Nanobody replacements against CGI121

The target is EKC/KEOPS complex subunit CGI121 from Pocilloporidae: MAEEFIVQYSVQSNPSYTTNMALFTDVTNSSELRQLIIQGKIEAALLNASMIIDPFHVAIAGHKALQLFQQGKMKTKTLHSEIVFNLSPSTNINESFKKFGILDSTTSVLVVIVTQENANKKISEISKFINGEQVSITALSTISDQEKIKKIYGISDEELQCSSLQDGVITRVATKDAA

Starting nanobody, numbered sequentially along the chain: QVQLVESGGGLVQPGGSLRLSCAASGSGVISYLRGWYRQAPGKQRELVAHILSSGSTNYADSVKGRFTISRDNAKNTVYLQMNSLKPEDTAVYYCNEISVRYYGPGGRKTTLYFSWGQGTQVTVSS

The two are predicted to dock like this:
Amino acid sequence: MAEEFIVQYSVQSNPSYTTNMALFTDVTNSSELRQLIIQGKIEAALLNASMIIDPFHVAIAGHKALQLFQQGKMKTKTLHSEIVFNLSPSTNINESFKKFGILDSTTSVLVVIVTQENANKKISEISKFINGEQVSITALSTISDQEKIKKIYGISDEELQCSSLQDGVITRVATKDAA
Amino acid sequence: QVQLVESGGGLVQPGGSLRLSCAASGSGVISYLRGWYRQAPGKQRELVAHILSSGSTNYADSVKGRFTISRDNAKNTVYLQMNSLKPEDTAVYYCNEISVRYYGPGGRKTTLYFSWGQGTQVTVSS
């Protein structure tokens, strides 16, 4: 296992929790992985990596999920499903899972774990279920579908003349509840 | 740790102007986003404006064309210029910041800081 491939975020107000990410490519068993999530055997968010612009994108959603969890105000049943919902610009939970969660055909998977425990161990355990190759998080820039991300977040060509796609995405995730 | 201090609130007549300031103190972190939120009595806190480290700005629809967010990096201060004020702009205005500290090999470990000021009252009343 390559520890250098795991990206970790913590939040100063909640220092016992970390949000941890590992990227897998050439995944062939996303249908099985989806069933394992439904059965509660995988306690992680398994994201469609093509919809993620940057690790910071996910870190913001993870922080929001933790805040909502602590306040008893989550819209979904688990921290990990809340991350998927918070990534989405939609207020429809099922649409959010379709756009940002893995589908049966997904081949690039970003594993996201919010935990108080050792994240490397947790990711190692989950990787046993994944028929694919763990790669460096830096590969995300070549996997991200920027045109689809732009469309889903409703980012116009005019906005992109003045700011980056990454800025447009992160600001929408950071302000979703306020908008 | 980052501390945010708002100032510039007060009582103003409709159509008037105010300039809010948000000074940050503390070091060792990189500011990514600084913003203004407001909360009227009995209502949820809502976004007003934010500015990113890149200089990109975003505004709530209710304030576009009337409010301007700007930054003075030398003073580590973000401003909200509020023009054409309306009674519905009456609220406590809060500054917030999202900032980061990188550490570990290659900066792969990151601590996020979500900081809030204590708020400054803005009252628009005839």
């Amino acid at each position: 296992m390559a520890e250098e491939f795991i990206v970790q975020y913590s939040v100063q107000s909640n220092p016992s929790y970390t949000t941890n990410m590992a990227l897998f490519t050439d995944v062939t068993n996303s249908s099985e992985l989806r069933q394992l999530i439904i059965q509660g055997k995988i306690e992680a968010a398994l994201l469609n990596a093509s919809m993620i612009i940057d690790p910071f994108h996910v870190a913001i959603a993870g922080h929001k999920a933790l805040q909502l969890f602590q306040q008893g105000k989550m819209k979904t049943k688990t921290l990990h499903s809340e991350i998927v919902f918070n990534l989405s610009p939609s207020t429809n939970i099922n649409e959010s899972f379709k756009k940002f969660g893995i589908l049966d055909s997904t081949t690039s998977v970003l594993v996201v774990i919010v935990t108080q425990e050792n994240a490397n161990k947790k990711i190692s355990e989950i990787s046993k279920f994944i028929n694919g190759e763990q790669v460096s998080i830096t590969a995300l820039s070549t996997i991200s579908d920027q045109e689809k991300i732009k469309k889903i977040y409703g980012i116009s060509d005019e906005e992109l003349q003045c700011s980056s796609l990454q800025d447009g995405v992160i600001t929408r995730v950071a302000t979703k509840d306020a908008a | 740790q980052v501390q945010l201090v708002e100032s510039g609130g007060g009582l103003v007549q409709p159509g008037g102007s105010l300039r809010l300031s948000c000074a940050a103190s503390g070091s060792g972190v990189i500011s990514y986003l600084r913003g203004w939120y407001r909360q009227a009595p009995g209502k949820q806190r809502e976004l007003v404006a934010h500015i990113l480290s890149s200089g990109s700005t975003n505004y709530a629809d209710s304030v576009k064309g009337r409010f301007t967010i700007s930054r003075d990096n030398a003073k580590n201060t973000v401003y909200l210029q509020m023009n054409s004020l309306k009674p519905e702009d009456t609220a406590v205005y809060y500054c917030n910041e999202i900032s980061v500290r990188y550490y570990g090999p290659g900066g792969r470990k990151t601590t996020l800081y979500f900081s809030w000021g204590q708020g400054t009252q803005v009252t628009v009343s005839s």

All structures and binding effects here are model predictions, and experiments might show otherwise.

1. The first mutant carries S54M, S56T and F114Y. In CDR2, S54 hydrogen-bonds to target D167 and S56 grazes that region, while CDR3's F114 packs against target V11, I60 and H63. The predicted complex is much looser than with the starting sequence. No reliable pose emerges. Methionine cannot replace serine's hydrogen bond, and tyrosine may bury a hydroxyl unfavorably.

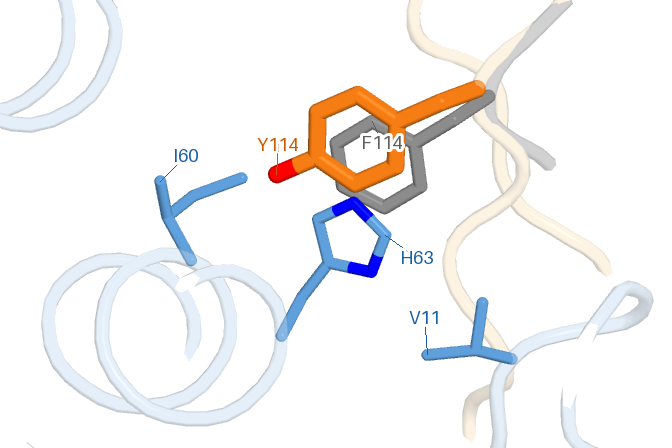
F114Y is overlaid on the earlier pose near target V11, I60 and H63, with the old side chain gray, the new orange and the target blue. In every panel, a dashed line is a polar contact in that particular model; only those that persist from model to model count as bonds in the text.

2. Next come N58Y, R108Y and T110P. N58 has no steady contact, while R108 and T110 pair through their backbones with the target strand at Q8 and S10. Predicted affinity is compromised, and the pose is uncertain. Proline lacks a backbone NH, so it may disrupt that pairing.

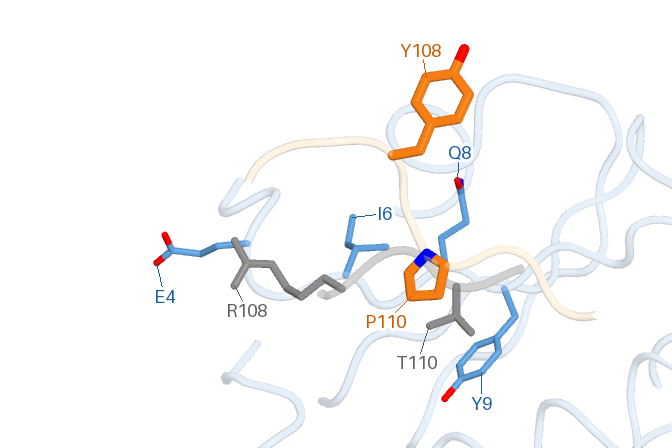
R108Y and T110P are overlaid near target E4, Q8 and Y9.

3. This mutant combines Y32S, S54N and L112D. Y32 in CDR1 rests on target F56 and I170 and, like S54, hydrogen-bonds to target D167. L112 sits among target Y9, V11, F56 and A59. In silico, the replacements should sharply lower affinity. The binder cannot be placed confidently, perhaps because a charge enters a greasy patch as an aromatic ring is lost.

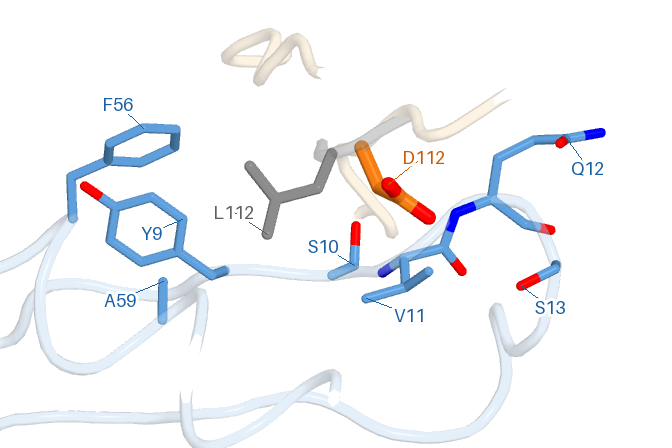
L112D is overlaid near target Y9, V11, F56 and A59.

4. I98N is paired with F114Y. Both original CDR3 residues lean on target I60. The computed verdict is a large loss, with no dependable pose. Both replacements add polarity against a hydrophobic helix face, a plausible cost, though neither is tested alone.

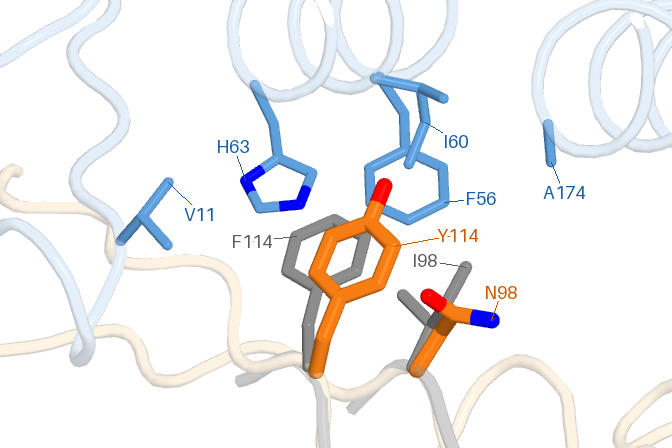
F114Y and I98N are overlaid near target V11, I60 and H63.

5. L52N and S54Y alter CDR2, where L52 lies against target D167 and T171 and S54 bonds to D167. Their predicted effect is to weaken binding. No trustworthy pose results. Tyrosine may be too long to reproduce serine's close hydrogen bond.

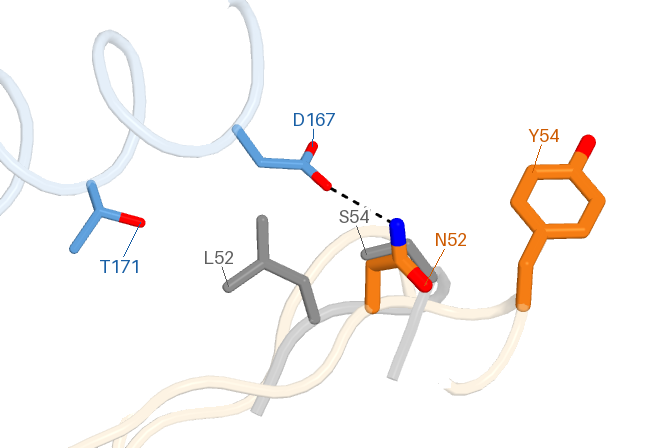
L52N and S54Y are shown with target D167 and T171.

6. Here the replacements are H50S, L52H and K109Q. H50 and L52 both contact target T171, and K109 only brushes target Q8. The modelled interface becomes weaker, and the binder's position is unresolved. Shrinking H50 may remove support from the target helix.

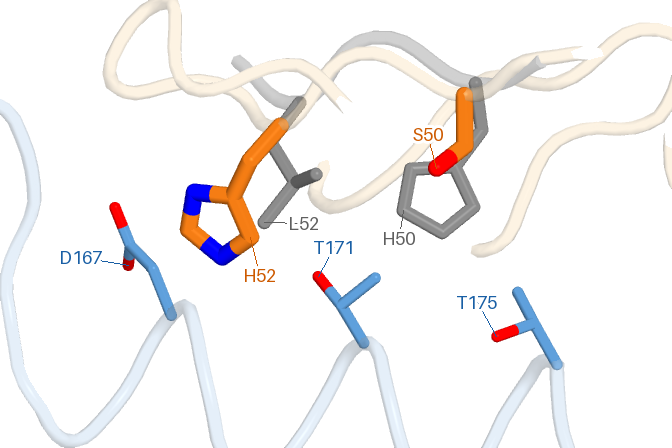
L52H and H50S are shown with target D167, T171 and T175.

7. L52I, S54Y and L112G change two contacts with target D167 and the leucine beside target Y9 and V11. The complex is likely far looser than with the parent sequence. There is no credible pose. Glycine removes the side-chain packing and could make the paired CDR3 strand floppy.

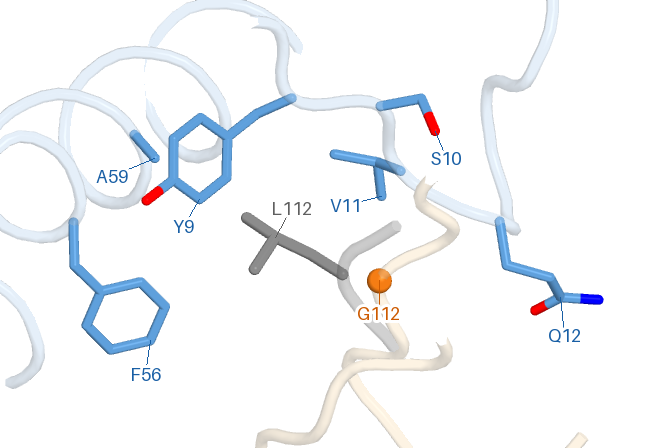
L112G is overlaid near target Y9, V11, F56 and A59.

8. L52H now comes with N58Q. L52 touches target D167 and T171, whereas N58 makes no lasting contact. Predicted affinity is improved, and this mutant becomes the parent sequence. H52 hydrogen-bonds to target D167, Q58 hydrogen-bonds to target T171, and the binder's S56 settles against D167. Histidine's donor and glutamine's extra reach probably suit this polar surface. L52H was also in mutant 6, so its company evidently matters.

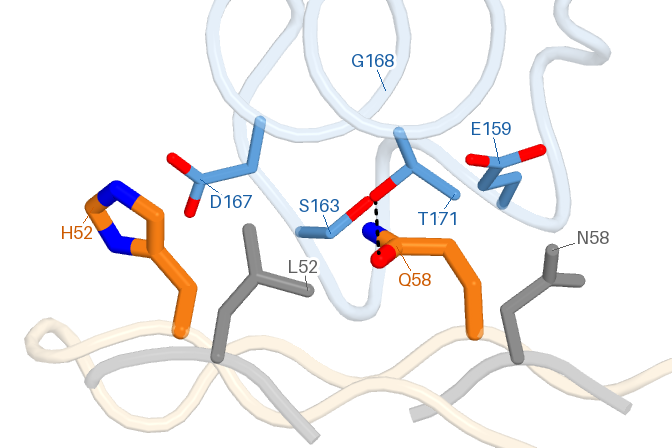
L52H and N58Q are shown with target E159, D167 and T171.

9. R108I and K109N replace CDR3 residues that both meet target Q8, R108 through its backbone and K109 by packing. In silico, they should lower affinity. The pose is too uncertain to explain why, though losing positive charge near the target's acidic N-terminus could contribute.

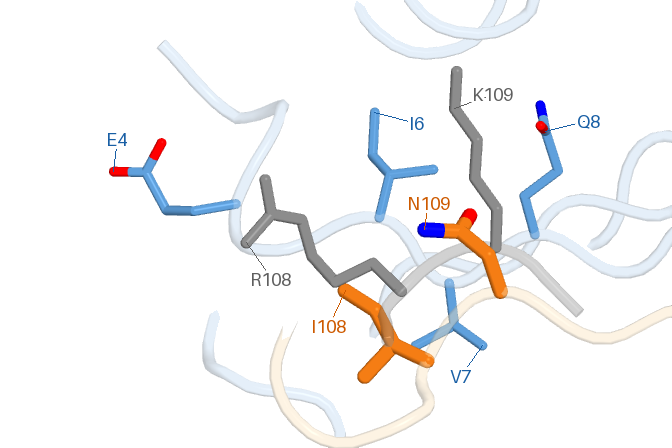
R108I and K109N are shown with target E4, V7 and Q8.

10. This mutant has Y32R, K109N and T110W. In the parent sequence, Y32 contacts target F56, I170 and Q166, K109 rests on target Q8, and T110 pairs with the target strand beside Y9. The computed verdict is a large gain, and all three are carried forward. R32 forms a salt bridge with target D54 while still touching F56, N109 hydrogen-bonds to Q8, and W110 preserves the strand pairing. The binder's Q58 also reaches target E159 and S163. Better charge matching and a larger surface against Y9 may both help, but their shares cannot be separated.

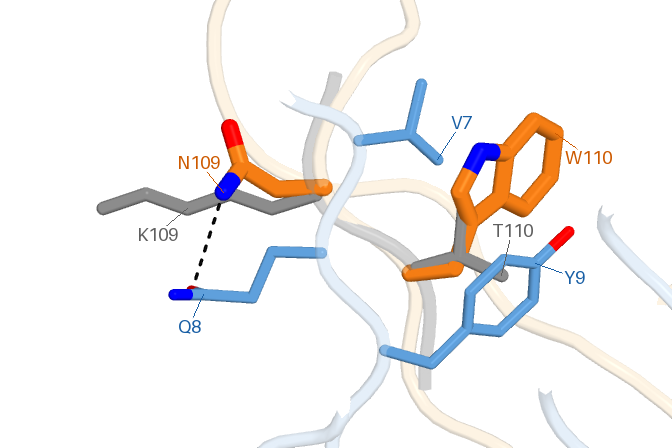
T110W and K109N are shown with target V7, Q8 and Y9.

11. R34M accompanies R108I. R34 has no steady target contact, while R108 now packs on target E4, bonds to its backbone and pairs with target Q8. The pair is predicted to weaken binding. I108 keeps the pairing and touches target E3 and V7 but loses the E4 bond. M34 makes no steady contact, so any cost there is probably indirect.

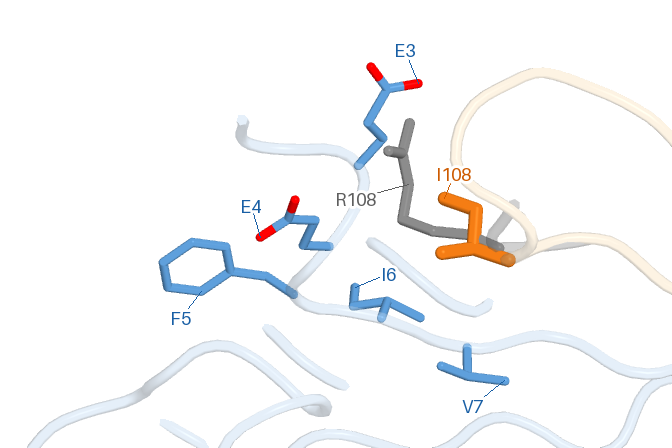
R108I is shown with target E3, E4 and V7.

12. Next are L33I, H52L and Q58Y. L33 skims the target helix around I170, H52 hydrogen-bonds to target D167 and T171, and Q58 bonds to target E159, S163 and T171. The modelled interface is about as strong as before, so the parent sequence stays. L52 gives up the hydrogen bonds, but I33 packs on I170, and Y58 spreads over target D167 and G168 while still bonding to E159 and S163. Added packing may offset the lost polar contacts.

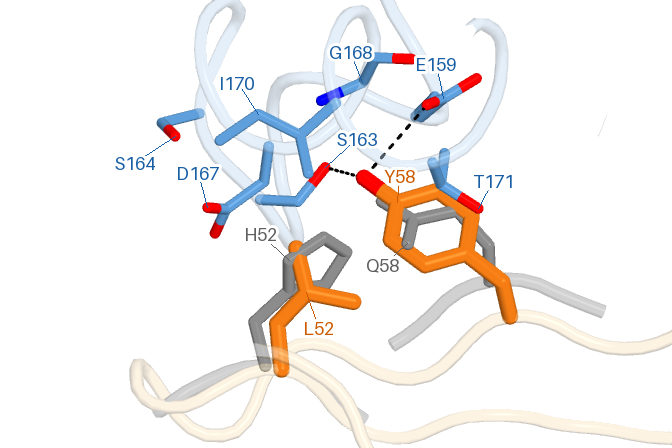
Q58Y and H52L are shown with target E159, S163, D167 and T171.

13. R108K, L112Y and Y113G all fall in CDR3. R108 meets target E4 and Q8, L112 fills the patch by target Y9 and V11, and Y113 lies on target Q12. The predicted complex is much looser, with no convincing pose. Tyrosine may crowd the leucine's space, while glycine strips away the neighboring packing.

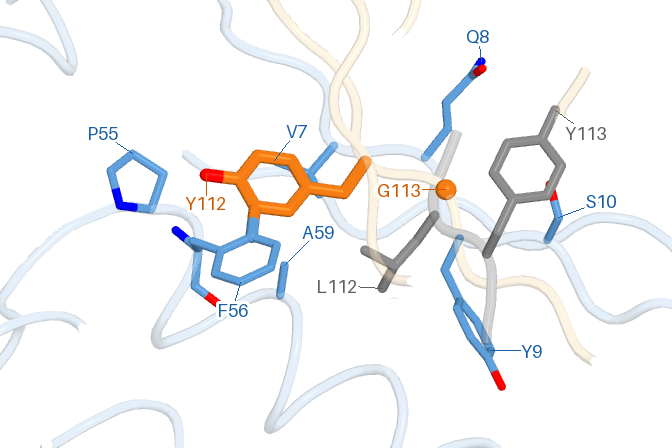
L112Y and Y113G are shown with target Y9, F56 and A59.

14. V29P and S53G join R108I. V29 and S53 have no persistent target contacts, and R108 engages target E4 and Q8. Predicted affinity is improved, making this the new parent sequence. I108 packs on target E3 and E4 and keeps the backbone pairing. The binder's W110 gains target V7, P55 and F56, while its L112 leaves F56. P29 and G53 still make no steady contact but may reshape their loops. Since R108I also appears in the weaker mutants 9 and 11, it cannot take the credit alone.

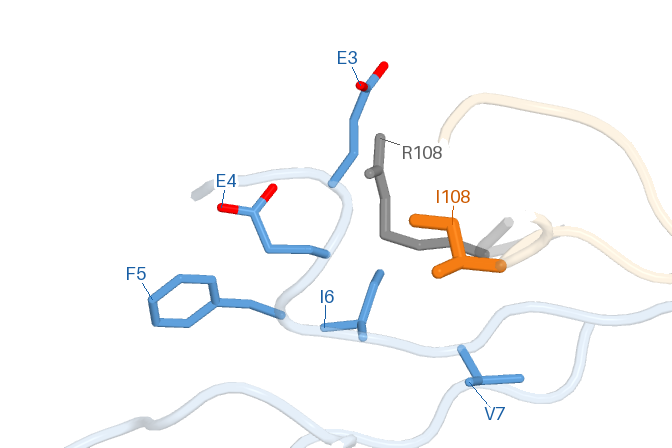
R108I is shown beside target E3, E4 and V7.

15. This mutant carries S54K, N109S and T111S. S54 bonds to target D167, N109 now barely reaches target Q8, and T111 packs on target Q12. In silico, affinity should fall steeply. K54 finds no steady partner despite the nearby acid, and both new serines only graze the target strand. Losing the short hydrogen bond and threonine's packing is a likely cause.

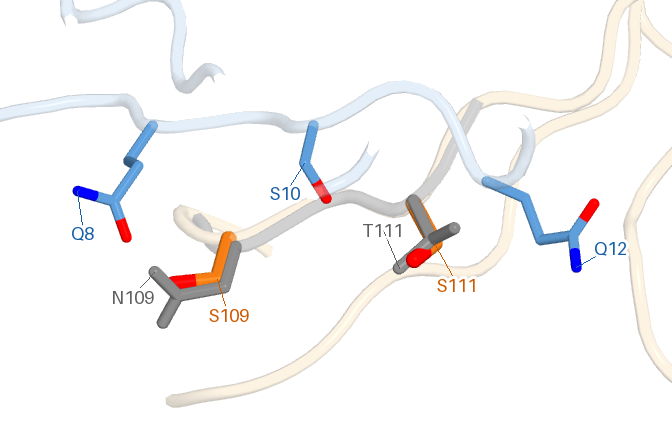
T111S and N109S are shown with target Q8, S10 and Q12.

16. H52N, I98Y and I108T come next. H52 engages target D167, I170 and T171, I98 packs on target F56 and I60, and I108 on target E3 and E4. The computed verdict is a loss. N52 bonds to target S163 and T171 but no longer to D167, Y98 trades F56 for target H63 and A174, and T108 retains only backbone pairing. The new contacts apparently do not repay those lost.

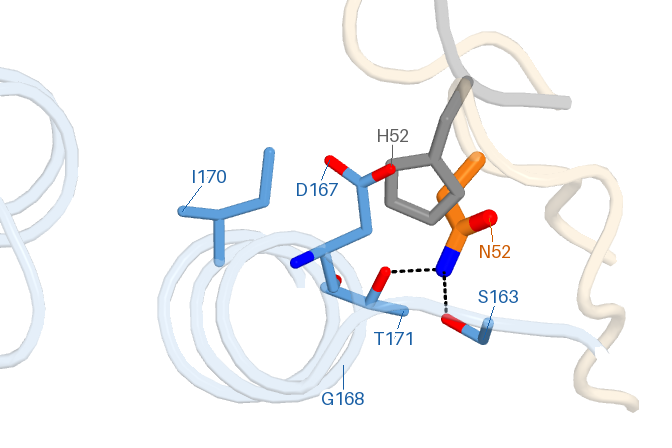
H52N is shown with target S163, D167, I170 and T171.

17. L33D, Q58N and L112Y replace a residue skimming target I170, one bonding to target E159 and T171, and one packed on target Y9 and V11. They are predicted to weaken binding greatly. No pose is reliable. Aspartate near an acidic helix, a shorter amide and a bulky ring could each be responsible.

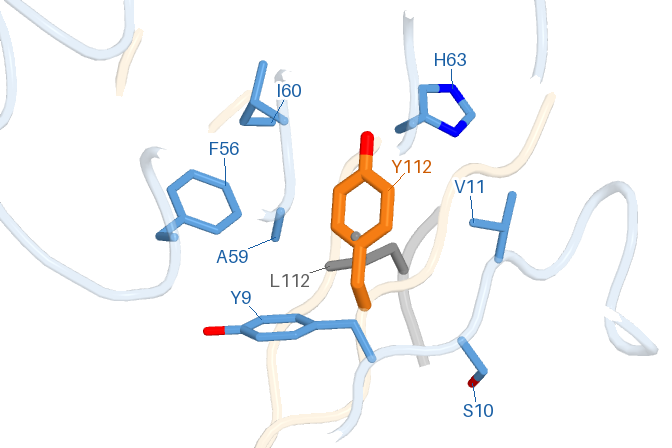
L112Y is shown with target Y9, V11, F56 and I60.

The best design is mutant 14, which carries V29P, Y32R, L52H, S53G, N58Q, R108I, K109N and T110W. It has a confidently modelled interface and is predicted to bind far better than the start.

Final sequence: QVQLVESGGGLVQPGGSLRLSCAASGSGPISRLRGWYRQAPGKQRELVAHIHGSGSTQYADSVKGRFTISRDNAKNTVYLQMNSLKPEDTAVYYCNEISVRYYGPGGINWTLYFSWGQGTQVTVSS

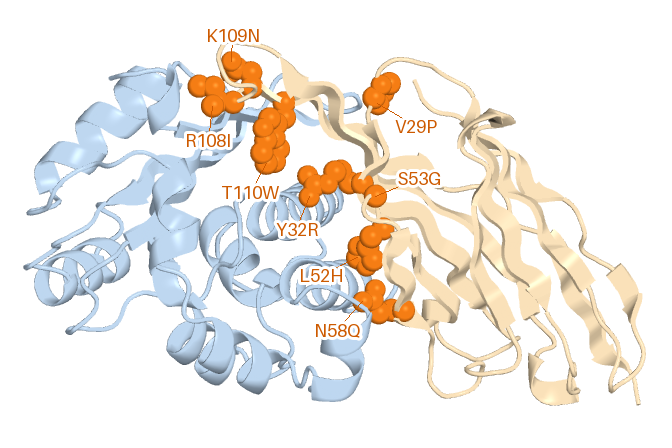
The final complex shows the target in pale blue, the binder in pale orange and the changed side chains as orange spheres.

The predictions favor a CDR3 whose positions 108, 110 and 112 pair through the backbone with target Q8, S10 and Q12. Alongside that strand, they favor hydrophobic side chains: W110 over target Y9, P55 and F56, L112 against Y9 and V11, I98 on F56 and I60, and F114 on V11 and H63. Binder R32 also rests on F56, though its salt bridge is absent from the final model.

Around target E159, D167 and T171, the predictions favor hydrogen-bonding side chains of suitable length in CDR2: H50, H52, a small S54 and the longer Q58. Leucine at 52 with tyrosine at 58 and isoleucine at 33 does about as well.

They argue against proline in the paired strand, added polarity at 98 or 114, and replacing S54 or L112, since every such mutant fares worse. All of those carry several replacements, so the blame on any one position remains an inference.